Editing a nanobody against a GntR family regulator

The target was a GntR family transcriptional regulator from Chloroflexota, possibly a single domain of it: MRGRSMEAEFDPNQPIYLQIMQRLCSQILRGDYAPGDKLPSLVDAGLQFNVNHNTIARVYMELARQRIVEAKRGEGTFVTEDRSVLEALHHSMRDSLMENIFTEMDRLGYSTEEMNASFQEYIRRKSQTANLPKENHS

The starting binder was a 118-residue nanobody: QVQLVESGGGLVQAGGSLRLSCAASGSISGINLMGWYRQAPGKERELVAAILTLSGKTYYADSVKGRFTISRDNAKNTVYLQMNSLKPEDTAVYYCAAFNYAPFLMYWGQGTQVTVSS

Co-folded model of the target and the binder:
């Protein structure tokens, strides 16, 4: 099926439902789903991610256990309006990305001062060439 | 790969205090958020408190602000929940949880019972 989305590929070494959870959390944090927004139905999300709707049910159940989403009986599943939860999620994902960068640069032998200088230079170049919009991060 | 063991639950009178502990072992270097959730019978699990392992920034449910304090001992890989001014509505099973969200990793403890008598 050449016409199927290639963005749905999953790492075979990790459970698929955890990868879908990560993608949904990223969508929430970048604003594709705002606080209080309704998430796609189990069927629609199953089609979107090319997985069985039972996998989506597991994803929604686990996000609800963490209070990232709220199931409303007979109405669907909604992004939480709890700012503390969303802020913790946002900061945790940011810290995860920063730790990955630190770990990889440390393996290459960069000192922390060299890491800082390298990142500042990279950001400077990206801002000049892409004219990137400024985002508010708390 | 990460095991979480809670301790410190028990029976306490209203107005009393308890301190919960959660010891983490295993491949903990991938964990950057730890916290406490609780679930009373017939109710949904709810977040109580969370702490970022790097910065130490804390987050609290409104229902516990000013009464509960989350803290972490990095040397022992242990998270604590100091619960003061306990109320009967704090009665629940308390679960330690540890997360990383990129890549998504999540671990739950087995839970410890807290019962607050009036």
């Amino acid at each position: 099926m050449r016409g199927r989305s290639m963005e749905a590929e999953f790492d075979p070494n990790q459970p698929i439902y955890l990868q879908i959870m990560q993608r949904l959390c990223s969508q929430i944090l970048r604003g594709d789903y705002a606080p209080g927004d309704k998430l796609p139905s189990l069927v629609d999300a199953g089609l979107q991610f090319n997985v069985n709707h039972n996998t989506i049910a597991r994803v929604y159940m686990e996000l609800a256990r963490q209070r990232i989403v709220e199931a409303k009986r007979g109405e669907g599943t909604f992004v939480t309006e709890d700012r503390s939860v969303l802020e913790a999620l946002h900061h945790s994902m940011r810290d995860s990305l920063m730790e990955n960068i630190f770990t990889e640069m440390d393996r290459l032998g960069y000192s922390t001062e060299e890491m800082n200088a390298s990142f500042q230079e990279y950001i400077r170049r990206k801002s000049q060439t892409a004219n990137l919009p400024k985002e508010n991060h708390s | 790969q990460v095991q979480l063991v809670e301790s410190g639950g028990g029976l306490v009178q209203a107005g009393g205090s308890l301190r919960l502990s959660c010891a983490a072992s295993g491949s903990i270097s991938g964990i950057n958020l730890m916290g406490w959730y609780r679930q009373a019978p017939g109710k949904e699990r709810e977040l109580v408190a969370a702490i970022l392992t790097l910065s130490g920034k804390t987050y609290y449910a409104d229902s516990v602000k000013g009464r509960f304090t989350i803290s972490r001992d990095n040397a022992k890989n242990t998270v604590y929940l100091q619960m003061n001014s306990l109320k009967p509505e704090d009665t629940a099973v308390y679960y330690c949880a540890a997360f990383n969200y990129a890549p998504f990793l999540m671990y739950w403890g087995q839970g410890t019972q807290v019962t607050v008598s009036s």

The site was mostly helical. The nanobody's CDR3 reached target Leu18 to Cys25, its framework and CDR3 met Glu62 to Arg67, and all three CDRs lay along Val85 to Ser96. Numbering is sequential along each chain, with no antibody scheme. All structures and effects on binding were computed, not measured. Each trial was built on, and compared with, the best design so far, called the reference.

Trial 1 made Y101R and P103M in CDR3, and predicted binding was far weaker. Tyr101 had hydrogen-bonded to target Gln66 and rested against Leu89, Ser92 and Met93, while Pro103 only grazed the target. The variant had no reliable pose. A charge probably suited that largely nonpolar patch poorly, though the edits were not separated.

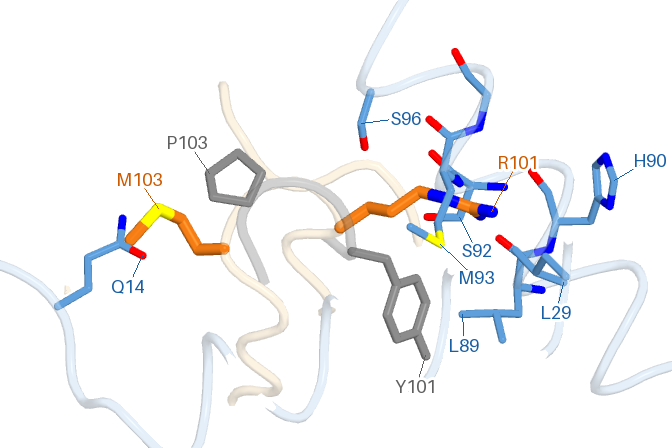
Y101R and P103M on the earlier pose near target Leu89, Ser92 and Met93, with old side chains gray, new ones orange and target residues blue. The close-ups each come from a single predicted structure, whose polar contacts are dashed; the description keeps to bonds found in a majority of the models.

Trial 2, L33I in CDR1 with K57L in CDR2, underperformed in silico. The nanobody sat differently, with Ile33 against target Ser92, Asp95 and Ser96, where Leu33 had covered Ala88 and Ser92. Leu57 kept neither the lysine's salt bridge to target Glu87 nor its contact with His91.

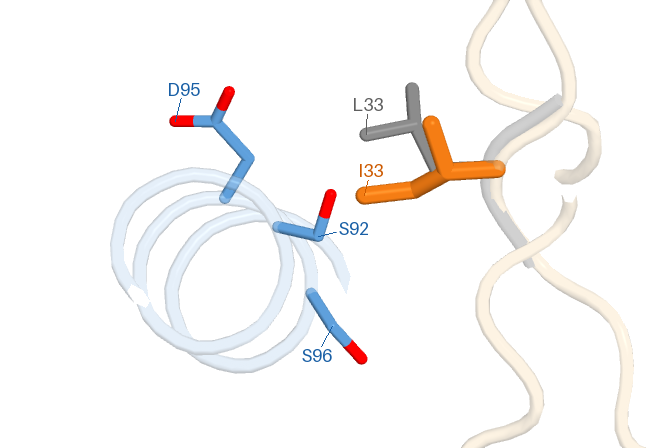
L33I by target Ser92, Asp95 and Ser96, with the old binder laid onto the new pose.

With N32L in CDR1 and L54K in CDR2, trial 3 sent computed binding sharply down. Asn32 had hydrogen-bonded to target Ser92 and Ser96, which a leucine side chain cannot do, whereas Leu54 had only brushed Asp95. No dependable pose emerged, so blaming the lost bonds is an inference.

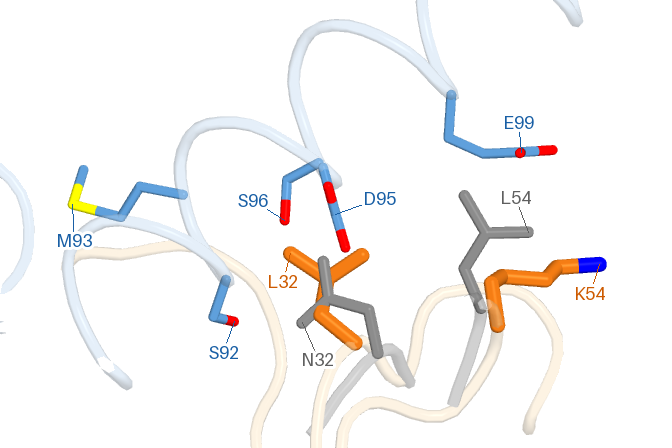
N32L and L54K on the earlier pose, near target Ser92, Asp95 and Ser96.

Trial 4 made M106S in CDR3, and predicted binding was far stronger. Met106 had leaned on target Met21 and Glu62; serine hydrogen-bonded to Glu62 instead. A small hydroxyl probably suited that carboxylate better than a long nonpolar chain. Binder Asn32 also moved from target Ser92 toward Asp95 and Ser96, and the Tyr101 backbone bonded to Ser96. This became the reference.

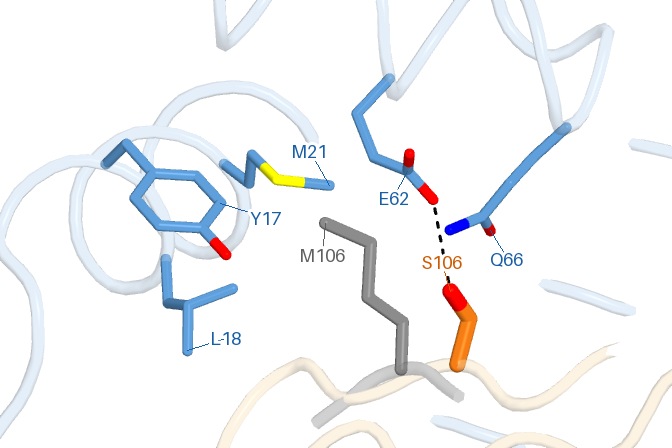
M106S beside target Met21, Glu62 and Gln66.

Trial 5 paired Y59K in CDR2 with Y101H and underperformed badly in silico. Tyr59 had lain across target Glu87, Ala88 and His91, hydrogen-bonding to the histidine, and Tyr101 had covered Leu89, Ser92 and Met93. Replacing both broad rings probably removed too much surface, and no trustworthy pose remained.

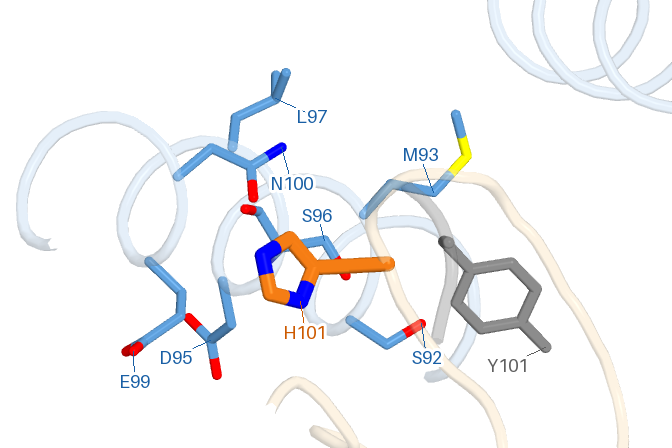
Y101H on the earlier pose, near target Ser92, Met93 and Ser96.

In trial 6, L33D and S106T, computed binding went down. The pose shifted, and Asp33 formed a salt bridge with target Arg67 in place of leucine's packing on Ala88 and Ser92. Thr106 bonded to target Arg65 rather than Glu62. The new polar contacts apparently did not repay the old ones.

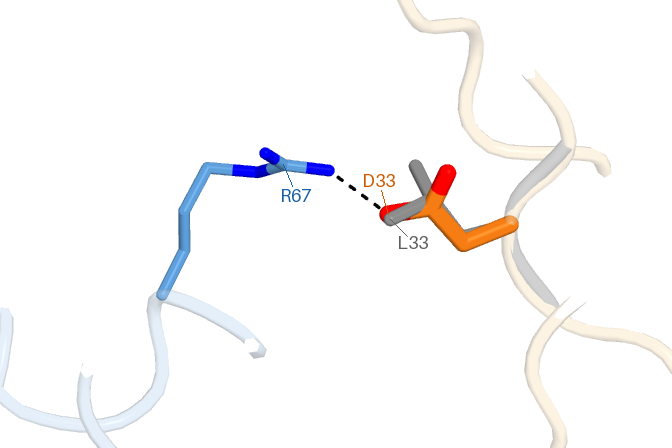
L33D and target Arg67, with the old binder laid onto the new pose.

Trial 7 made K57R alone, and predicted binding was weaker. In this reference Lys57 rested on target His91; arginine instead lay against Glu87 and formed a salt bridge with it. The pose shifted, and binder Asn32 lost its contacts with target Asp95 and Ser96. Even a conservative swap that adds a charge pair can disturb contacts elsewhere.

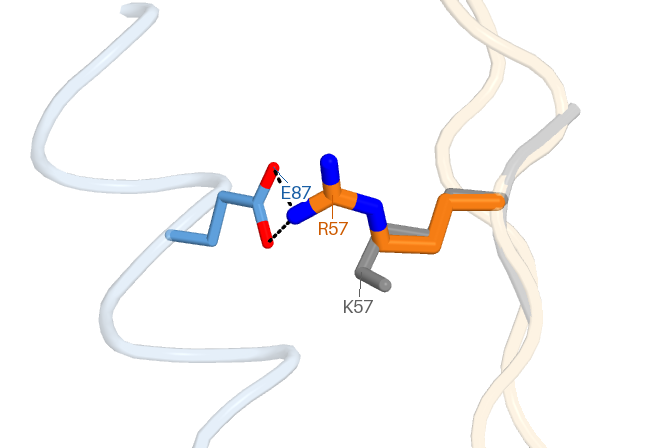
K57R and target Glu87, with the old binder laid onto the new pose.

Y59E and S106D, in trial 8, left predicted binding much weaker. In a shifted pose, Glu59 paired with target Arg67, abandoning the tyrosine's place on Glu87, Ala88 and His91. Asp106 paired with target Arg65 but sat close to Glu62, plausibly trading serine's hydrogen bond for repulsion.

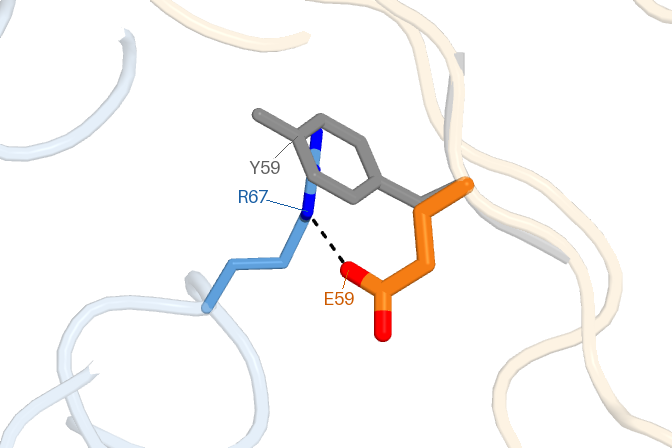
Y59E and target Arg67, with the old binder laid onto the new pose.

Trial 9 made A102G and F104M in CDR3 and outperformed the reference in silico. Ala102 had hardly met the target, whereas the Gly102 backbone hydrogen-bonded to target Gln22 and Ser96, perhaps because glycine let the loop settle closer. Met104 kept phenylalanine's contacts with target Leu18, Met21, Gln22 and Cys25. Either edit could have contributed, and both were carried forward.

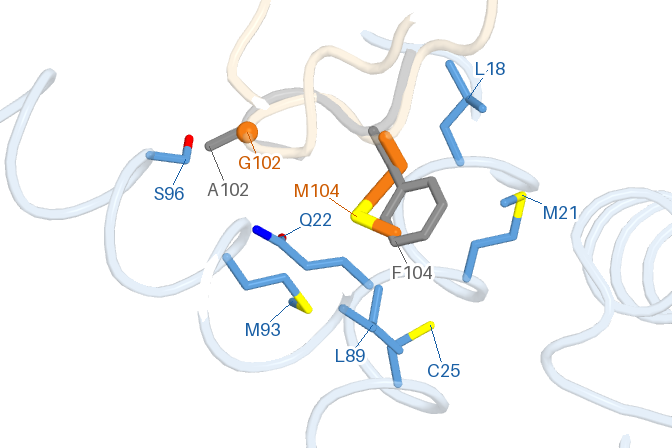
A102G and F104M among target Leu18, Met21, Gln22, Cys25 and Ser96.

Trial 10 combined Y101M with M104D, and computed binding fell steeply. Tyr101 had still bonded to target Gln66 and covered Leu89 and Met93, while Met104 had occupied the patch around Leu18 and Met21. No reliable pose was found, but losing the ring and putting a carboxylate against nonpolar residues were both plausible costs.

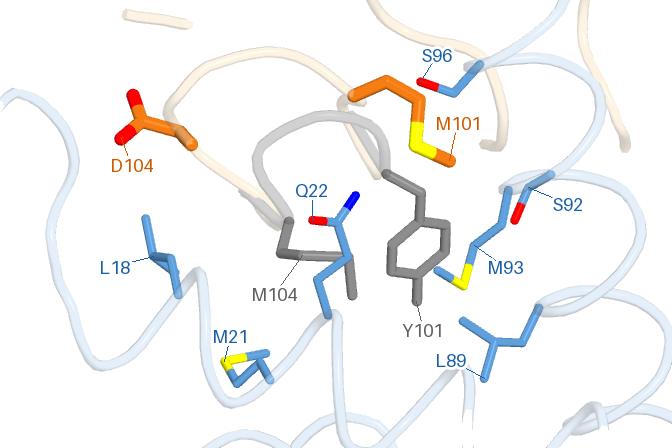
Y101M and M104D on the earlier pose, near target Leu18, Met21, Leu89 and Met93.

G102L alone, in trial 11, gave weaker predicted binding. Leucine touched target Ser96 and Leu97, but glycine's backbone bonds to Gln22 and Ser96 disappeared. A close backbone approach seemed to be worth more here than added nonpolar contact.

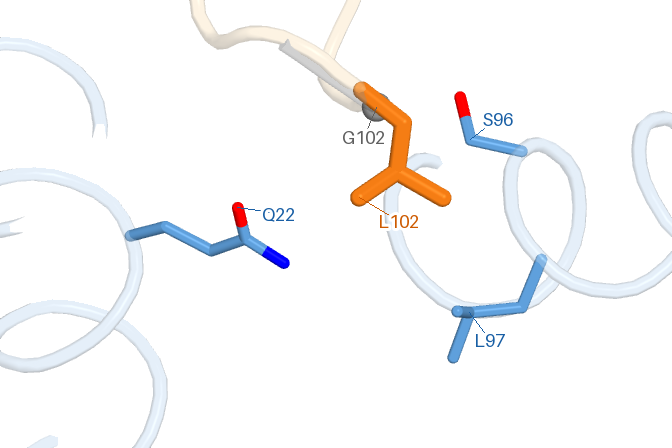
G102L beside target Gln22, Ser96 and Leu97.

Trial 12 made N100K and P103N in CDR3, and computed binding went up. Pro103 had only skimmed target Leu18. Asn103 hydrogen-bonded to target Gln66 through backbone and side chain, bonded to Ser92 and lay against Leu89, taking over the Gln66 and Leu89 contacts from binder Tyr101. Position 100 went from a marginal contact to no steady one. Asn103 therefore looked the likelier contributor, though it was not tested alone. Both edits entered the reference.

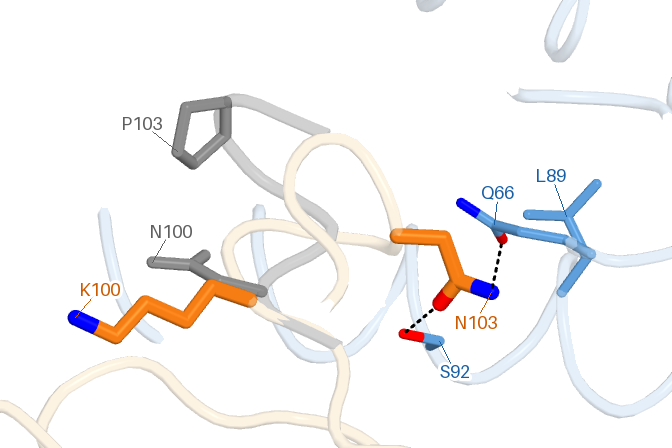
P103N and N100K with target Gln66, Leu89 and Ser92, the old binder laid onto the new pose.

Trial 13, G102K with L105I in CDR3, underperformed in silico. Gly102 now touched the target only lightly, and lysine added hydrogen bonds to target Ser96 and Asn100. However, Ile105 nearly lost leucine's contact with target Leu18, and framework Tyr37 came away from target Gln66. Those losses may have outweighed the gains.

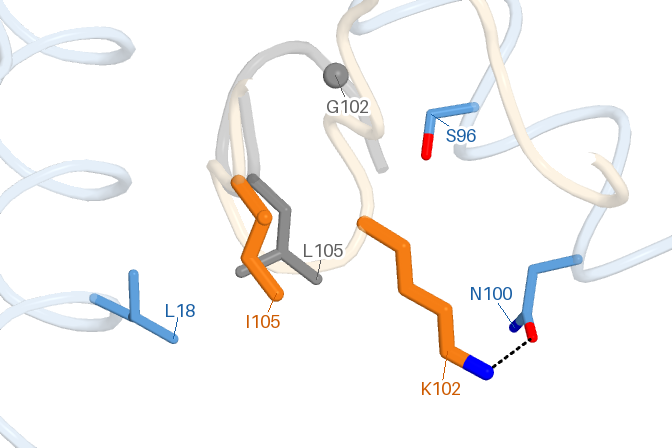
G102K and L105I with target Leu18, Ser96 and Asn100, the old binder laid onto the new pose.

After Y101S and N103Y in trial 14, predicted binding was far weaker. Tyr103 kept the backbone bond to target Gln66 and pressed against Gln66, Ile68 and Leu89, but lacked asparagine's side-chain bonds to Gln66 and Ser92. Position 101 only grazed the target before and after, so its contacts explained little; the tyrosine may have supported the loop's shape.

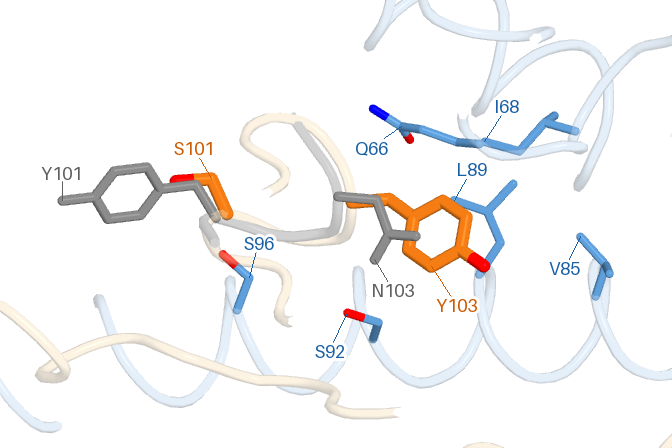
Y101S and N103Y near target Gln66, Ile68, Leu89 and Ser92.

Trial 15 made A50Y in CDR2 with G102M, and computed binding dropped a long way. Ala50 had made no steady contact, while Tyr50 hydrogen-bonded to target Asp95 and the backbone of His91 and Ser92. Met102 reached target Ser96 and Leu97, as leucine had. The pose shifted, and binder Asn32 and Leu33 lost packing, suggesting that the added bulk displaced CDR1.

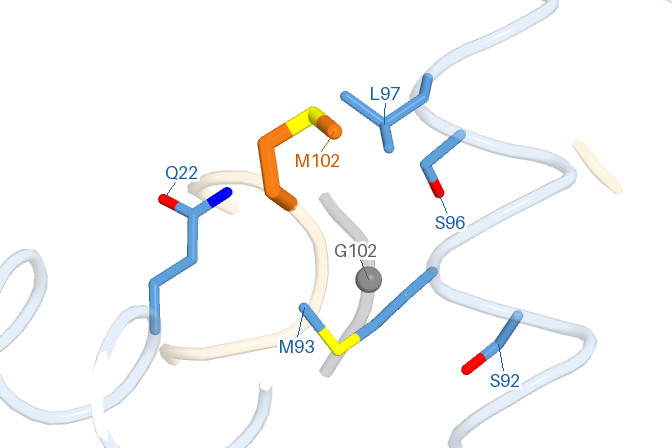
G102M near target Gln22, Ser96 and Leu97.

Trial 16 made Y59G alone and underperformed heavily in silico. Glycine removed the ring that covered target Glu87, Ala88 and His91, along with the hydroxyl bond to His91, and no credible pose remained. This isolated position 59 as important, in line with the earlier lysine and glutamate variants.

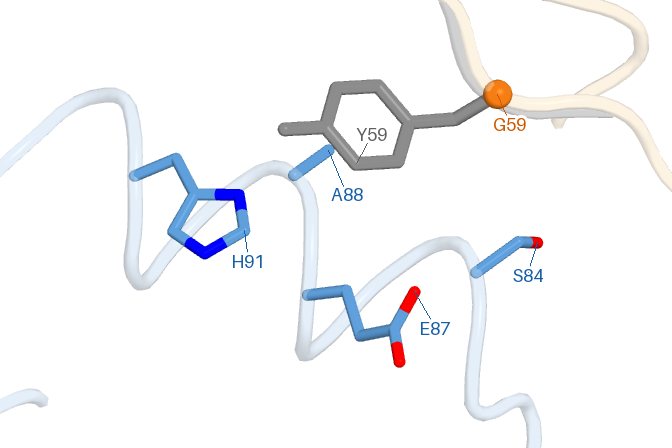
Y59G on the earlier pose, near target Glu87, Ala88 and His91.

The best design came from trial 12 and carried N100K, A102G, P103N, F104M and M106S. It had a confidently modelled interface and far stronger predicted binding than the start: QVQLVESGGGLVQAGGSLRLSCAASGSISGINLMGWYRQAPGKERELVAAILTLSGKTYYADSVKGRFTISRDNAKNTVYLQMNSLKPEDTAVYYCAAFKYGNMLSYWGQGTQVTVSS

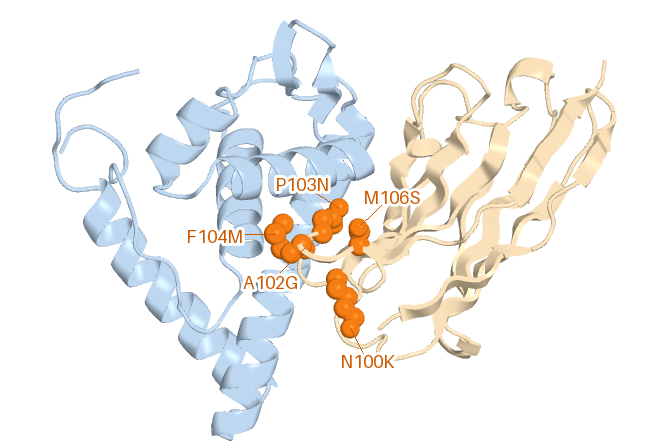
The whole final complex, target pale blue and binder pale orange, with side chains that differ from the start as orange spheres.

For this target, the predictions favored tyrosine at binder position 59 over target His91, a small hydroxyl at 106 facing Glu62, and glycine at 102. With evidence only from paired edits, they also favored asparagine at 103 between target Gln66 and Ser92, and nonpolar side chains at 104 and 105 against the Leu18 to Gln22 stretch. Binder Asn32, Leu33 and Lys57 were best left on the Ala88 to Ser96 helix, and the framework's Tyr37 and Glu44 remained against target Gln66 and Arg67. Tyr101 also looked worth keeping, although it was never changed alone.

The predictions argued against bulk at 102, acids at 104 or 106, and any tested replacement of Tyr59. New salt bridges to target Arg65, Arg67 or Glu87 came with shifted poses and weaker computed binding, so an added contact had to be weighed against those it displaced.